Edits to a minibinder for a CRP-like cAMP-binding protein

The target was a CRP-like cAMP-binding protein from Rhodospirillaceae.

Target sequence: MRADNHATAGTPPEGTSAGPLETMLTLTPGEVLFREGDTGDRAYVVRHGRLEVSRRFGSAEVVIAVDGPGTIVGEMALIDDSPRSATVRALETTEVTVIPKEAFQFHLARTDPVTRMLLERFVTIIRSISAENVRLILGIR

Starting binder sequence: QYIRITPSEKRRKKVKKKLYPLAEKDIEKYMDELSKSGEFDDDTLKGIRKIFYKMLFFYFNGAILSF

Here is the predicted structure of the unmutated complex.
């Protein structure tokens, strides 16, 4: 299961002043990009490094994915406005491009209605799979 | 606060293989609902199915979905 959506604090890091081509953030090892349950207002594309994706189940926090360059995290909250469904943390020095919700929704609005419907349904499927991912890792029925 | 459980990469990949059929089942259930709705003809339904499976393939392989 790929990273789900989880924002920390809601305040962009200092790297958000990048030029018109992209806004970049650099994360240090162990730094949390966002936490499960937070309201999300942006997505991120991994440019360098590694992100660890985890979800809570009872008293456990279960790592379900490690995402490298070329992956996107945090996009599902922008599609269906749900809270972040996972915690995302840098495993090493990691650089990400920030995609603000407004920029994402501008492009989504230009997408045909059928494709938007498919994206929304796909997010529903992925969220269900993410929950099952945790159960299978834990060996729970 | 929480006990961290960090399965090996091998374990995570093994679990992913079990998840793919579950995703296929959900996709086909939705395709059946769309078919019964009458909103789309057969050629369009085939195209929609292809899009879903392409998205699923890229999701399970960690690629960015382009839309």
């Amino acid at each position: 299961m790929r990273a789900d959506n989880h924002a920390t604090a809601g305040t962009p890091p200092e790297g958000t002043s990048a030029g018109p081509l992209e806004t970049m953030l650099t994360l240090t090892p162990g730094e949390v990009l966002f936490r499960e349950g937070d309201t999300g207002d942006r997505a991120y594309v991994v440019r360098h490094g590694r992100l660890e994706v985890s979800r809570r189940f009872g008293s456990a926090e279960v790592v379900i994915a490690v995402d490298g360059p070329g992956t996107i995290v945090g996009e599902m909250a922008l599609i269906d406005d749900s809270p972040r469904s996972a915690t995302v943390r840098a495993l090493e020095t990691t650089e990400v491009t920030v995609i603000p919700k407004e920029a994402f929704q501008f492009h989504l609005a230009r997408t045909d209605p059928v494709t938007r419907m498919l994206l929304e349904r796909f997010v529903t499927i992925i969220r269900s799979i993410s929950a099952e991912n945790v159960r299978l890792i834990l060996g729970i029925r | 606060q929480y006990i961290r459980i960090t399965p090996s990469e091998k374990r995570r990949k093994k679990v992913k293989k079990k998840l793919y059929p579950l995703a296929e089942k959900d996709i086909e259930k939705y395709m059946d609902e769309l078919s019964k709705s009458g909103e789309f003809d057969d050629d369009t339904l085939k195209g929609i199915r292809k899009i879903f499976y392409k998205m699923l393939f890229f999701y399970f392989n960690g690629a960015i979905l382009s839309f």

Every structure and every gain, loss or tie described here was estimated by computation, not measured.

The first variant applied p.Arg12Ser and p.Lys18Asn to the starting binder, which served as the template. In its first helix, Arg12 lay against target Ile64 and Lys18 grazed target Leu136. The variant ranked far lower. No reliable pose emerged, so new contacts could not be read, nor either edit singled out.

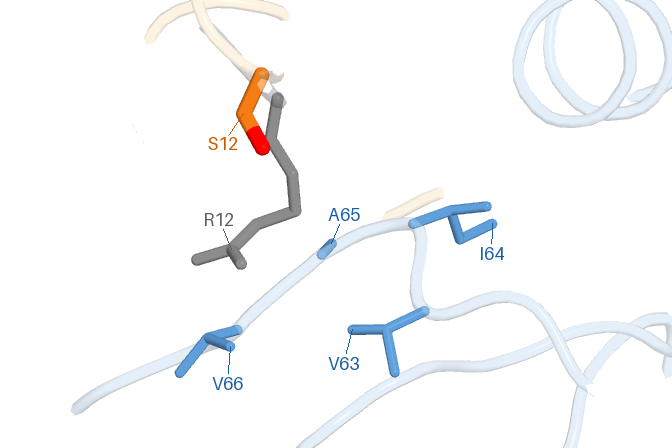
The p.Arg12Ser edit beside target Val63 to Val66, with the old side chain gray, the new one orange and target residues blue. Each close-up shows one of several predicted models, with close polar atoms joined by dashes; some don't hold up in repeat predictions, and the text doesn't count them.

In the second helix, p.Ile51Leu and p.Phe52Glu changed neighbours that both touched target Leu118, with Phe52 also reaching target Arg121 and Phe122. Predicted binding was weaker. Both retained Leu118, and Glu52 formed a salt bridge with Arg121 but left Phe122. That bridge may not have repaid the cost of placing a charge on a hydrophobic surface.

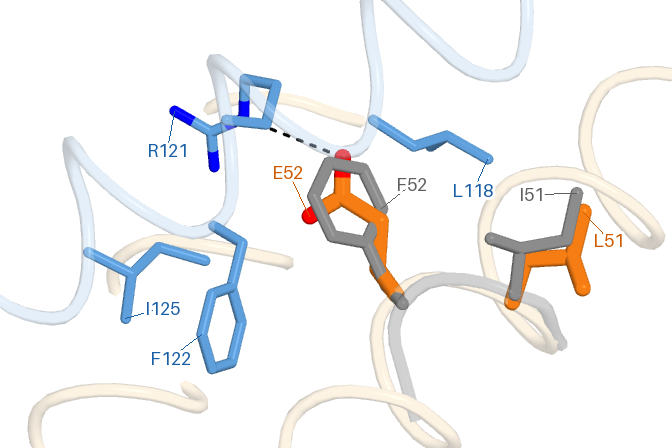
The p.Phe52Glu and p.Ile51Leu edits with target Leu118, Arg121, Phe122 and Ile125.

The single edit p.Leu22Ile altered a first-helix residue resting on target Glu132. Predicted affinity was essentially unchanged, and the template stayed. Ile22 only brushed target Ile129 and Glu132, suggesting that either isomer sufficed at this margin.

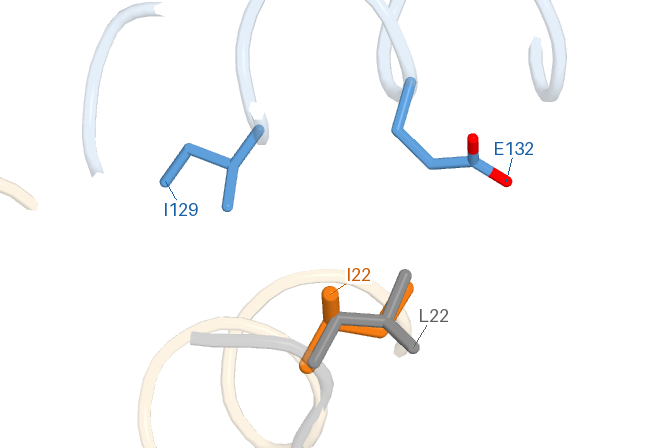
The p.Leu22Ile edit near target Ile129 and Glu132.

With p.Ile48Met, the change fell on a second-helix contact to target Leu118. The predicted effect was positive, and this variant became the template. Met48 touched target Val114 as well, and binder Met55 gained target Leu118 and Leu119, although binder Phe40 left target Met117. The longer, flexible side chain probably fitted this hydrophobic patch better.

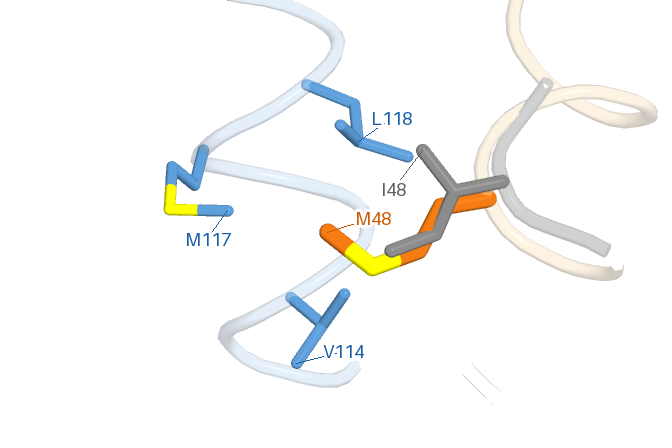
The p.Ile48Met edit with target Val114, Met117 and Leu118.

Next came p.Ile3Asn, p.Gly62Asn and p.Ser66Ile. Ile3, in the binder's strand, made backbone hydrogen bonds with target Ser59 and Glu61. In the tail, Gly62 skimmed target Gly70 and Thr71, and Ser66 had no stable contact. The variant ranked level with the template and was set aside. Asn3 kept the Glu61 bond and touched target Ala60, while the tail edits engaged little. Backbone pairing plausibly made position 3 tolerant.

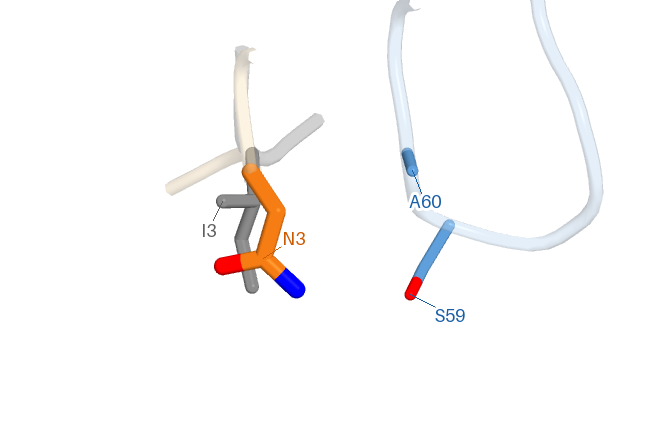
The p.Ile3Asn edit beside target Ser59 and Ala60.

The edits p.Pro7Lys, p.Ile64Arg and p.Leu65Glu introduced charges into binder loops. Pro7 sat on target Val63 and Ile137, Ile64 met target Val45, and Leu65 lightly touched target Ile72 and Glu75. Predicted affinity decreased. Lys7 kept only Ile137, and neither tail residue held a contact. Charged groups may have suited these largely nonpolar partners poorly.

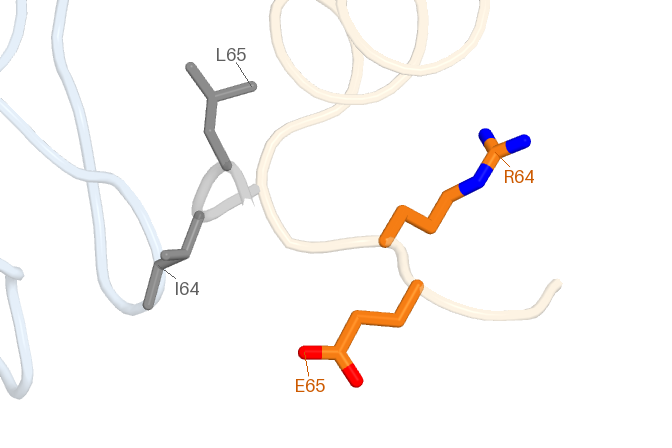
The p.Leu65Glu and p.Ile64Arg edits, with the old binder laid onto the new pose and no target residue near enough to draw.

Another variant combined p.Tyr2Leu, p.Pro7Leu and p.Tyr30Phe. Tyr2 hydrogen-bonded to target Arg56 and touched target Ser59 and Ala60, Pro7 spanned target Val63 and Ile137, and Tyr30 leaned on target Arg121. By the score, it was far inferior. Leu2 lost the hydrogen bond and Ala60, Leu7 lost Val63, and Phe30 retained Arg121. Binder Arg11 and Val15 also lost contact with target Ile137, so the first helix may have been less well seated.

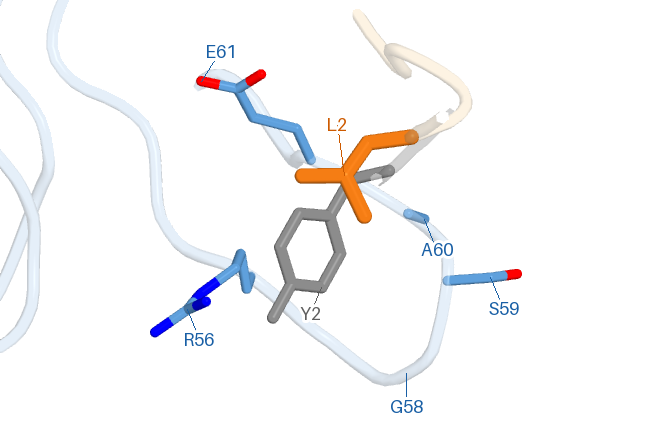
The p.Tyr2Leu edit with target Arg56 and Gly58 to Glu61.

The edits p.Ile5Val, p.Phe52Leu and p.Ser66Ile were made together. Ile5 paired with the target backbone at Glu61 and Val63 and touched target Ala60, Val62 and Leu138. Phe52 covered target Leu118, Arg121 and Phe122, while Ser66 lacked a steady partner. Predicted binding was stronger, and all three edits entered the template. Val5 preserved the pairing and lost only Ala60, Leu52 kept just Leu118, and Ile66 stayed free. Binder Phe67 gained target Phe104. Smaller hydrophobic residues may have eased the fit, but the contacts did not clearly explain the gain.

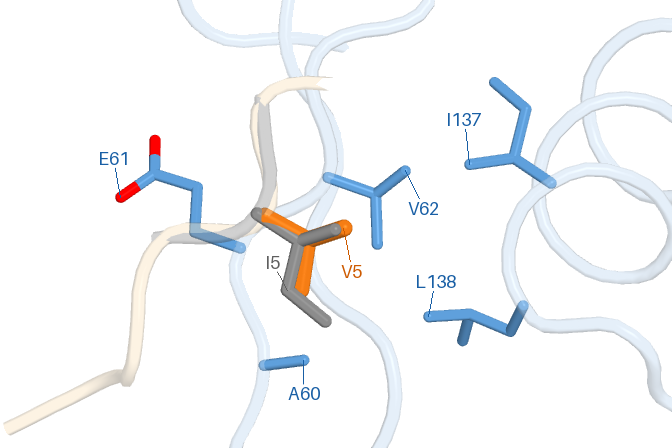
The p.Ile5Val edit with target Ala60, Glu61, Val62, Ile137 and Leu138.

A further variant carried p.Leu19Phe, p.Leu22Gly and p.Ile51Leu. Leu19 lay across target Glu132, Asn133 and Leu136, Leu22 met Glu132, and Ile51 met target Leu118. The predicted effect was strongly negative. Phe19 added target Ile129 and Leu51 added target Thr115, while Gly22 lost contact and binder Ala23 left Ile129. Glycine could have destabilized the helix, or the aromatic ring could have crowded it.

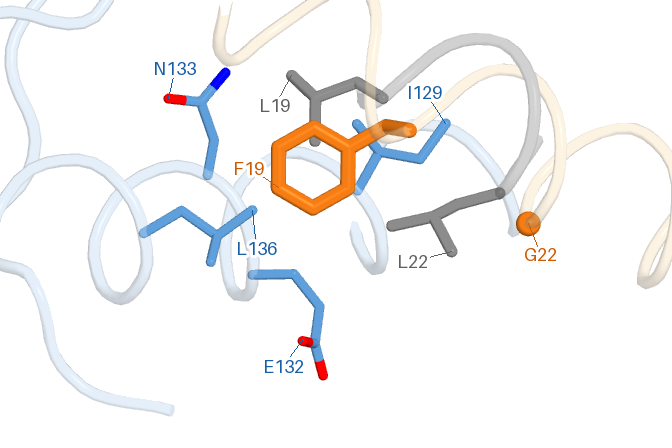
The p.Leu19Phe and p.Leu22Gly edits with target Ile129, Glu132, Asn133 and Leu136.

The next set was p.Arg4Lys, p.Ala23Met and p.Leu65Phe. Arg4 formed salt bridges with target Glu52 and Glu61, near the like charge of target Arg89. Ala23 touched target Ile129, and Leu65 touched target Phe122. The predicted effect was neutral, leaving the template in place. Lys4 bridged only Glu52 and Phe65 disengaged, whereas Met23 spread over target Phe122, Ile125, Ile126 and Ile129. Gains and losses may have cancelled.

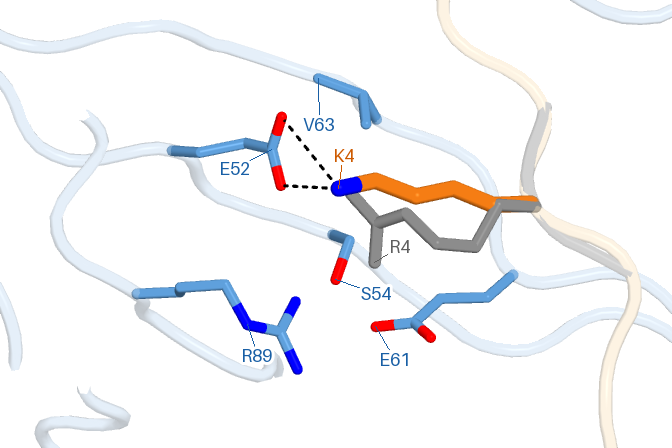
The p.Arg4Lys edit with target Glu52, Glu61, Val63 and Arg89.

The edits p.Tyr2Pro, p.Ile3Asp and p.Asp26Leu followed. Tyr2 rested on target Arg56 and Ser59 to Glu61, Ile3 bonded to the target backbone at Ser59 and Glu61, and Asp26 touched target Ile125. Predicted binding held about steady, and the edits were not kept. Pro2 made no lasting contact, Asp3 retained the Glu61 bond, and Leu26 stayed on Ile125. The tyrosine therefore seemed dispensable, at least in this combination.

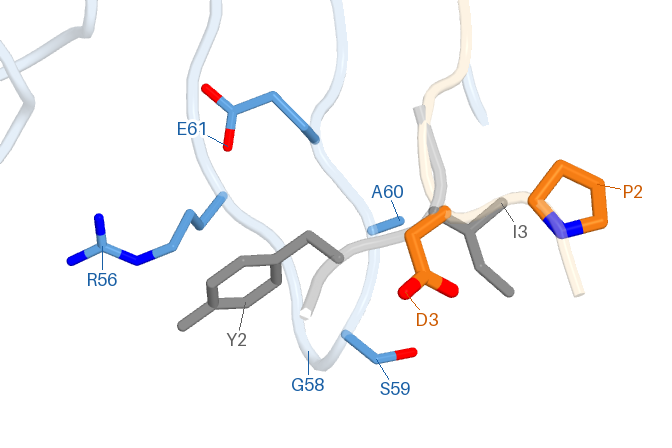
The p.Ile3Asp and p.Tyr2Pro edits with target Arg56 and Gly58 to Glu61.

Then p.Tyr2Pro was joined by p.Arg12Gln and p.Tyr59His. Besides Tyr2's contacts around target Ser59, Arg12 covered target Val63, Ile64 and Val66, and second-helix Tyr59 touched target Arg2, Phe122 and Ile126. The variant roughly tied with the template, which was retained. Pro2 and Gln12 made only glancing contacts, but His59 held Phe122 and Ile126. A smaller ring apparently sufficed at 59, and a fairly long neutral side chain at 12.

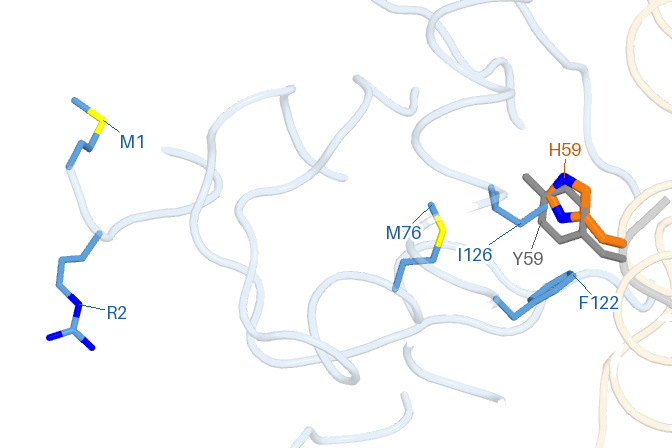
The p.Tyr59His edit with target Arg2, Met76, Phe122 and Ile126.

Both helices were changed by p.Val15Leu, p.Leu56Gln and p.Tyr59Glu. Val15 nestled against target Asn133, Leu136 and Ile137, while Leu56 and Tyr59 shared target Phe122, with Tyr59 also on target Arg2 and Ile126. Predicted affinity decreased sharply. The complex could not be modelled with confidence. Polar groups facing Phe122 were a plausible cause, though the bulkier Leu15 could have contributed.

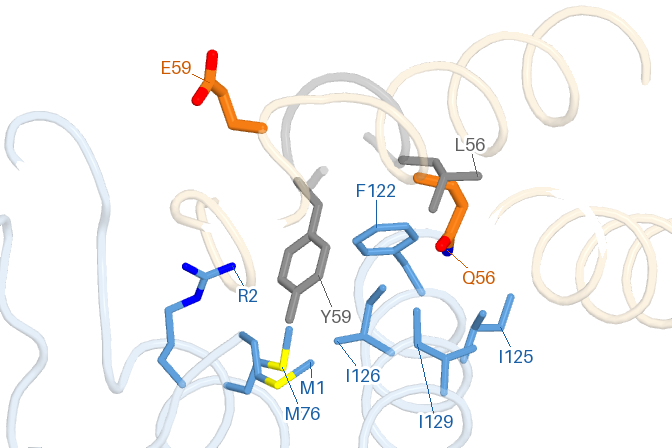
The p.Tyr59Glu and p.Leu56Gln edits, laid onto the earlier design's pose, near target Phe122, Ile125, Ile126 and Ile129.

In the variant with p.Pro7Leu, p.Leu22Phe and p.Met48Ser, the original residues touched target Val63 and Ile137, target Glu132, and target Val114 and Leu118, respectively. It ranked lower. Leu7 lost Val63, Phe22 stayed on Glu132, and Ser48 no longer reached Val114. Binder Val15 again left target Asn133 and Ile137, as it had with the earlier Leu7. Both that shift and the reduced hydrophobic cover at 48 may have mattered.

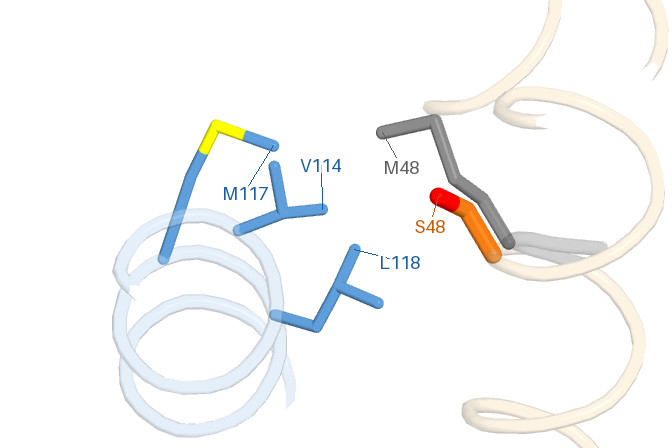
The p.Met48Ser edit with target Val114, Met117 and Leu118.

On its own, p.Arg12Gly removed the side chain lying across target Val63, Ile64 and Val66. Predicted binding was weaker. Gly12 had no stable contact. Taken with the serine and glutamine variants, this suggested that reach toward the target strand mattered more than charge, although glycine may also have loosened the helix.

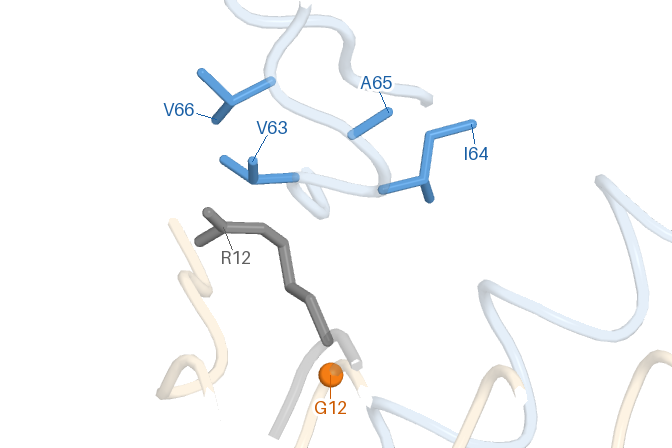
The p.Arg12Gly edit beside target Val63 to Val66.

The second helix received p.Ile51Thr and p.Phe58Lys. Ile51 touched target Leu118, whereas Phe58 had no consistent target partner. This variant was superior by the score and became the template. Thr51 kept Leu118, and Lys58 remained off the interface. Binder Tyr30 and Met55 gained Leu118, and binder Glu33 formed a salt bridge with target Arg121, while binder Phe67 left target Phe104 and Leu119. The helices may have settled more favorably, though neither edit was tested alone.

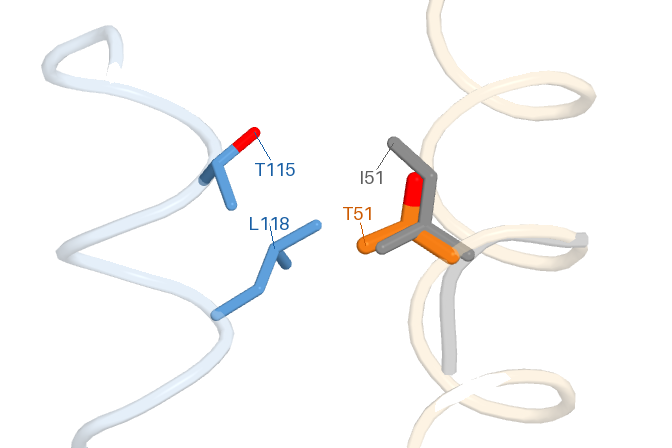
The p.Ile51Thr edit with target Thr115 and Leu118.

The pair p.Ala23Gln and p.Ala63Gln enlarged a helix residue on target Ile129 and a tail residue grazing target Ile72 and Glu75. The variant ranked much lower. Gln23 still touched Ile129, but Gln63 was disengaged, and the newly gained contacts of binder Tyr30, Glu33 and Met55 disappeared. Since methionine had been tolerated at 23, polarity seemed a likelier problem there than size, although the tail edit could have been responsible.

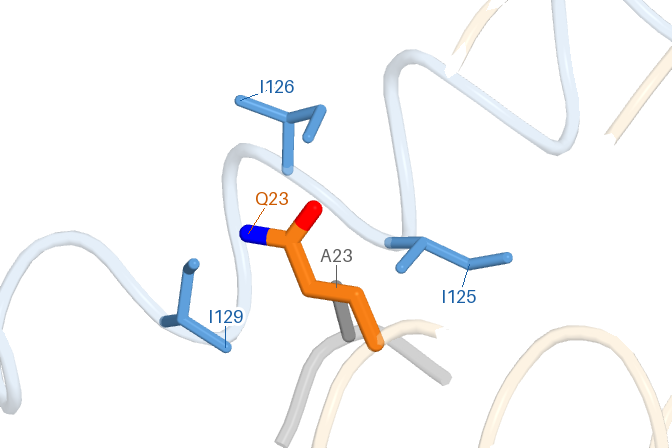
The p.Ala23Gln edit with target Ile125, Ile126 and Ile129.

The lone edit p.Met55Ala shortened a second-helix residue spanning target Leu118, Leu119 and Phe122. The predicted effect was negative. Ala55 retained only Phe122, binder Tyr30 left Leu118, and binder Leu65 lost target Leu119 and a backbone hydrogen bond to target Glu75. Methionine probably both filled this hydrophobic site and supported the neighbouring tail.

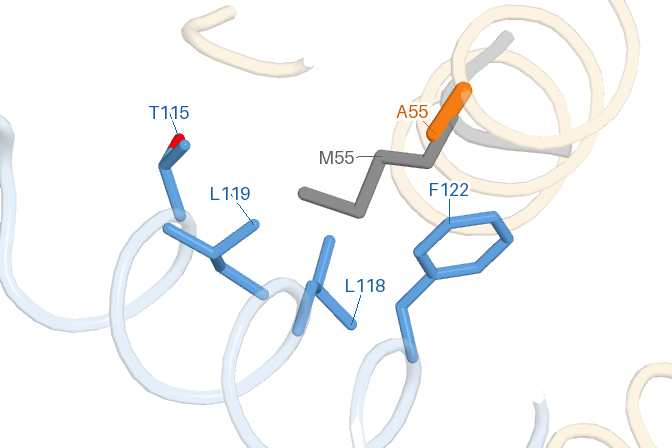
The p.Met55Ala edit with target Thr115, Leu118, Leu119 and Phe122.

Another variant brought together p.Pro7Phe, p.Tyr30Asp and p.Leu52Ile. Pro7 touched target Val63 and Ile137, Tyr30 touched target Leu118 and Arg121, and Leu52 now touched Leu118 and target Phe122. Predicted affinity barely moved, and the template stood. Phe7 exchanged Val63 for target Leu138, Asp30 formed a salt bridge with Arg121, and Ile52 kept only Phe122. The new interactions may have offset the lost packing on Leu118.

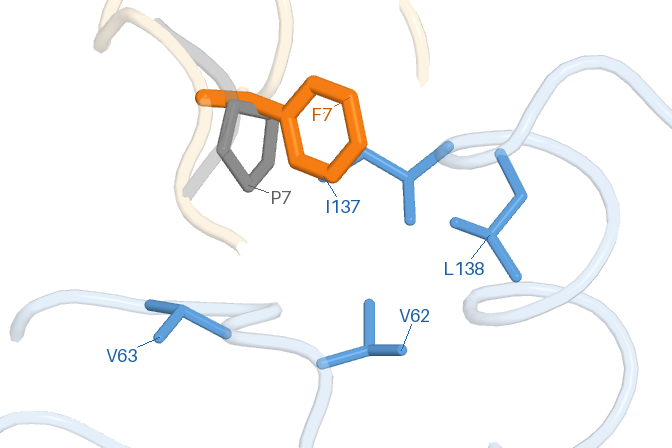
The p.Pro7Phe edit with target Val62, Val63, Ile137 and Leu138.

The best design carried p.Ile5Val, p.Ile48Met, p.Ile51Thr, p.Phe52Leu, p.Phe58Lys and p.Ser66Ile. It ranked far higher than the starting binder, and its interface was confidently predicted.

Final binder sequence: QYIRVTPSEKRRKKVKKKLYPLAEKDIEKYMDELSKSGEFDDDTLKGMRKTLYKMLFKYFNGAILIF

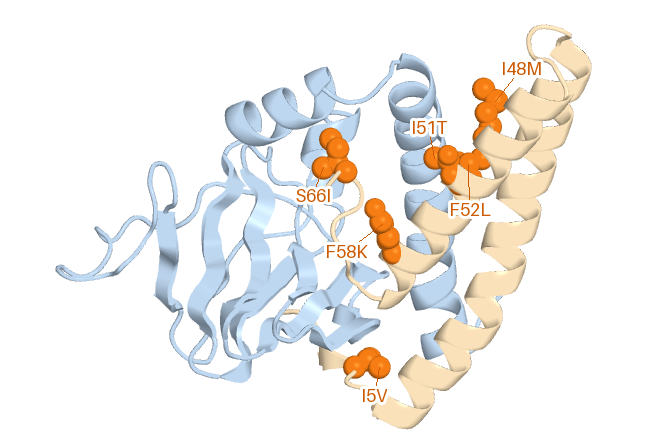
The whole final complex, with the target pale blue, the binder pale orange and side chains differing from the start as orange spheres.

The predictions favored hydrophobic cover of the target helix at Val114, Leu118, Leu119 and Phe122. Methionines at binder positions 48 and 55 had the clearest support, alongside Leu52, Leu56, a compact Thr51 and a ring at 59. The binder's first helix followed target Ile125 to Ile137 with Val15, Leu19 and a nonpolar residue at 23. Binder residues 3 to 5 paired with target Ser59 to Val63 through the backbone, Arg4 met target Glu52 and Glu61, and position 12 did best with a long side chain. Binder Glu33 complemented target Arg121. The tail's contacts varied between models, but Ile66 ended against target Phe104, Leu108 and Leu119.

The predictions argued against truncating binder position 12 or 55. With less certainty, because the edits came in groups, they also disfavored acidic or amide side chains facing target Phe122, serine at binder position 48, glycine at 22, glutamine at 23 or 63, leucine at 7 or 51, and charges at 64 and 65.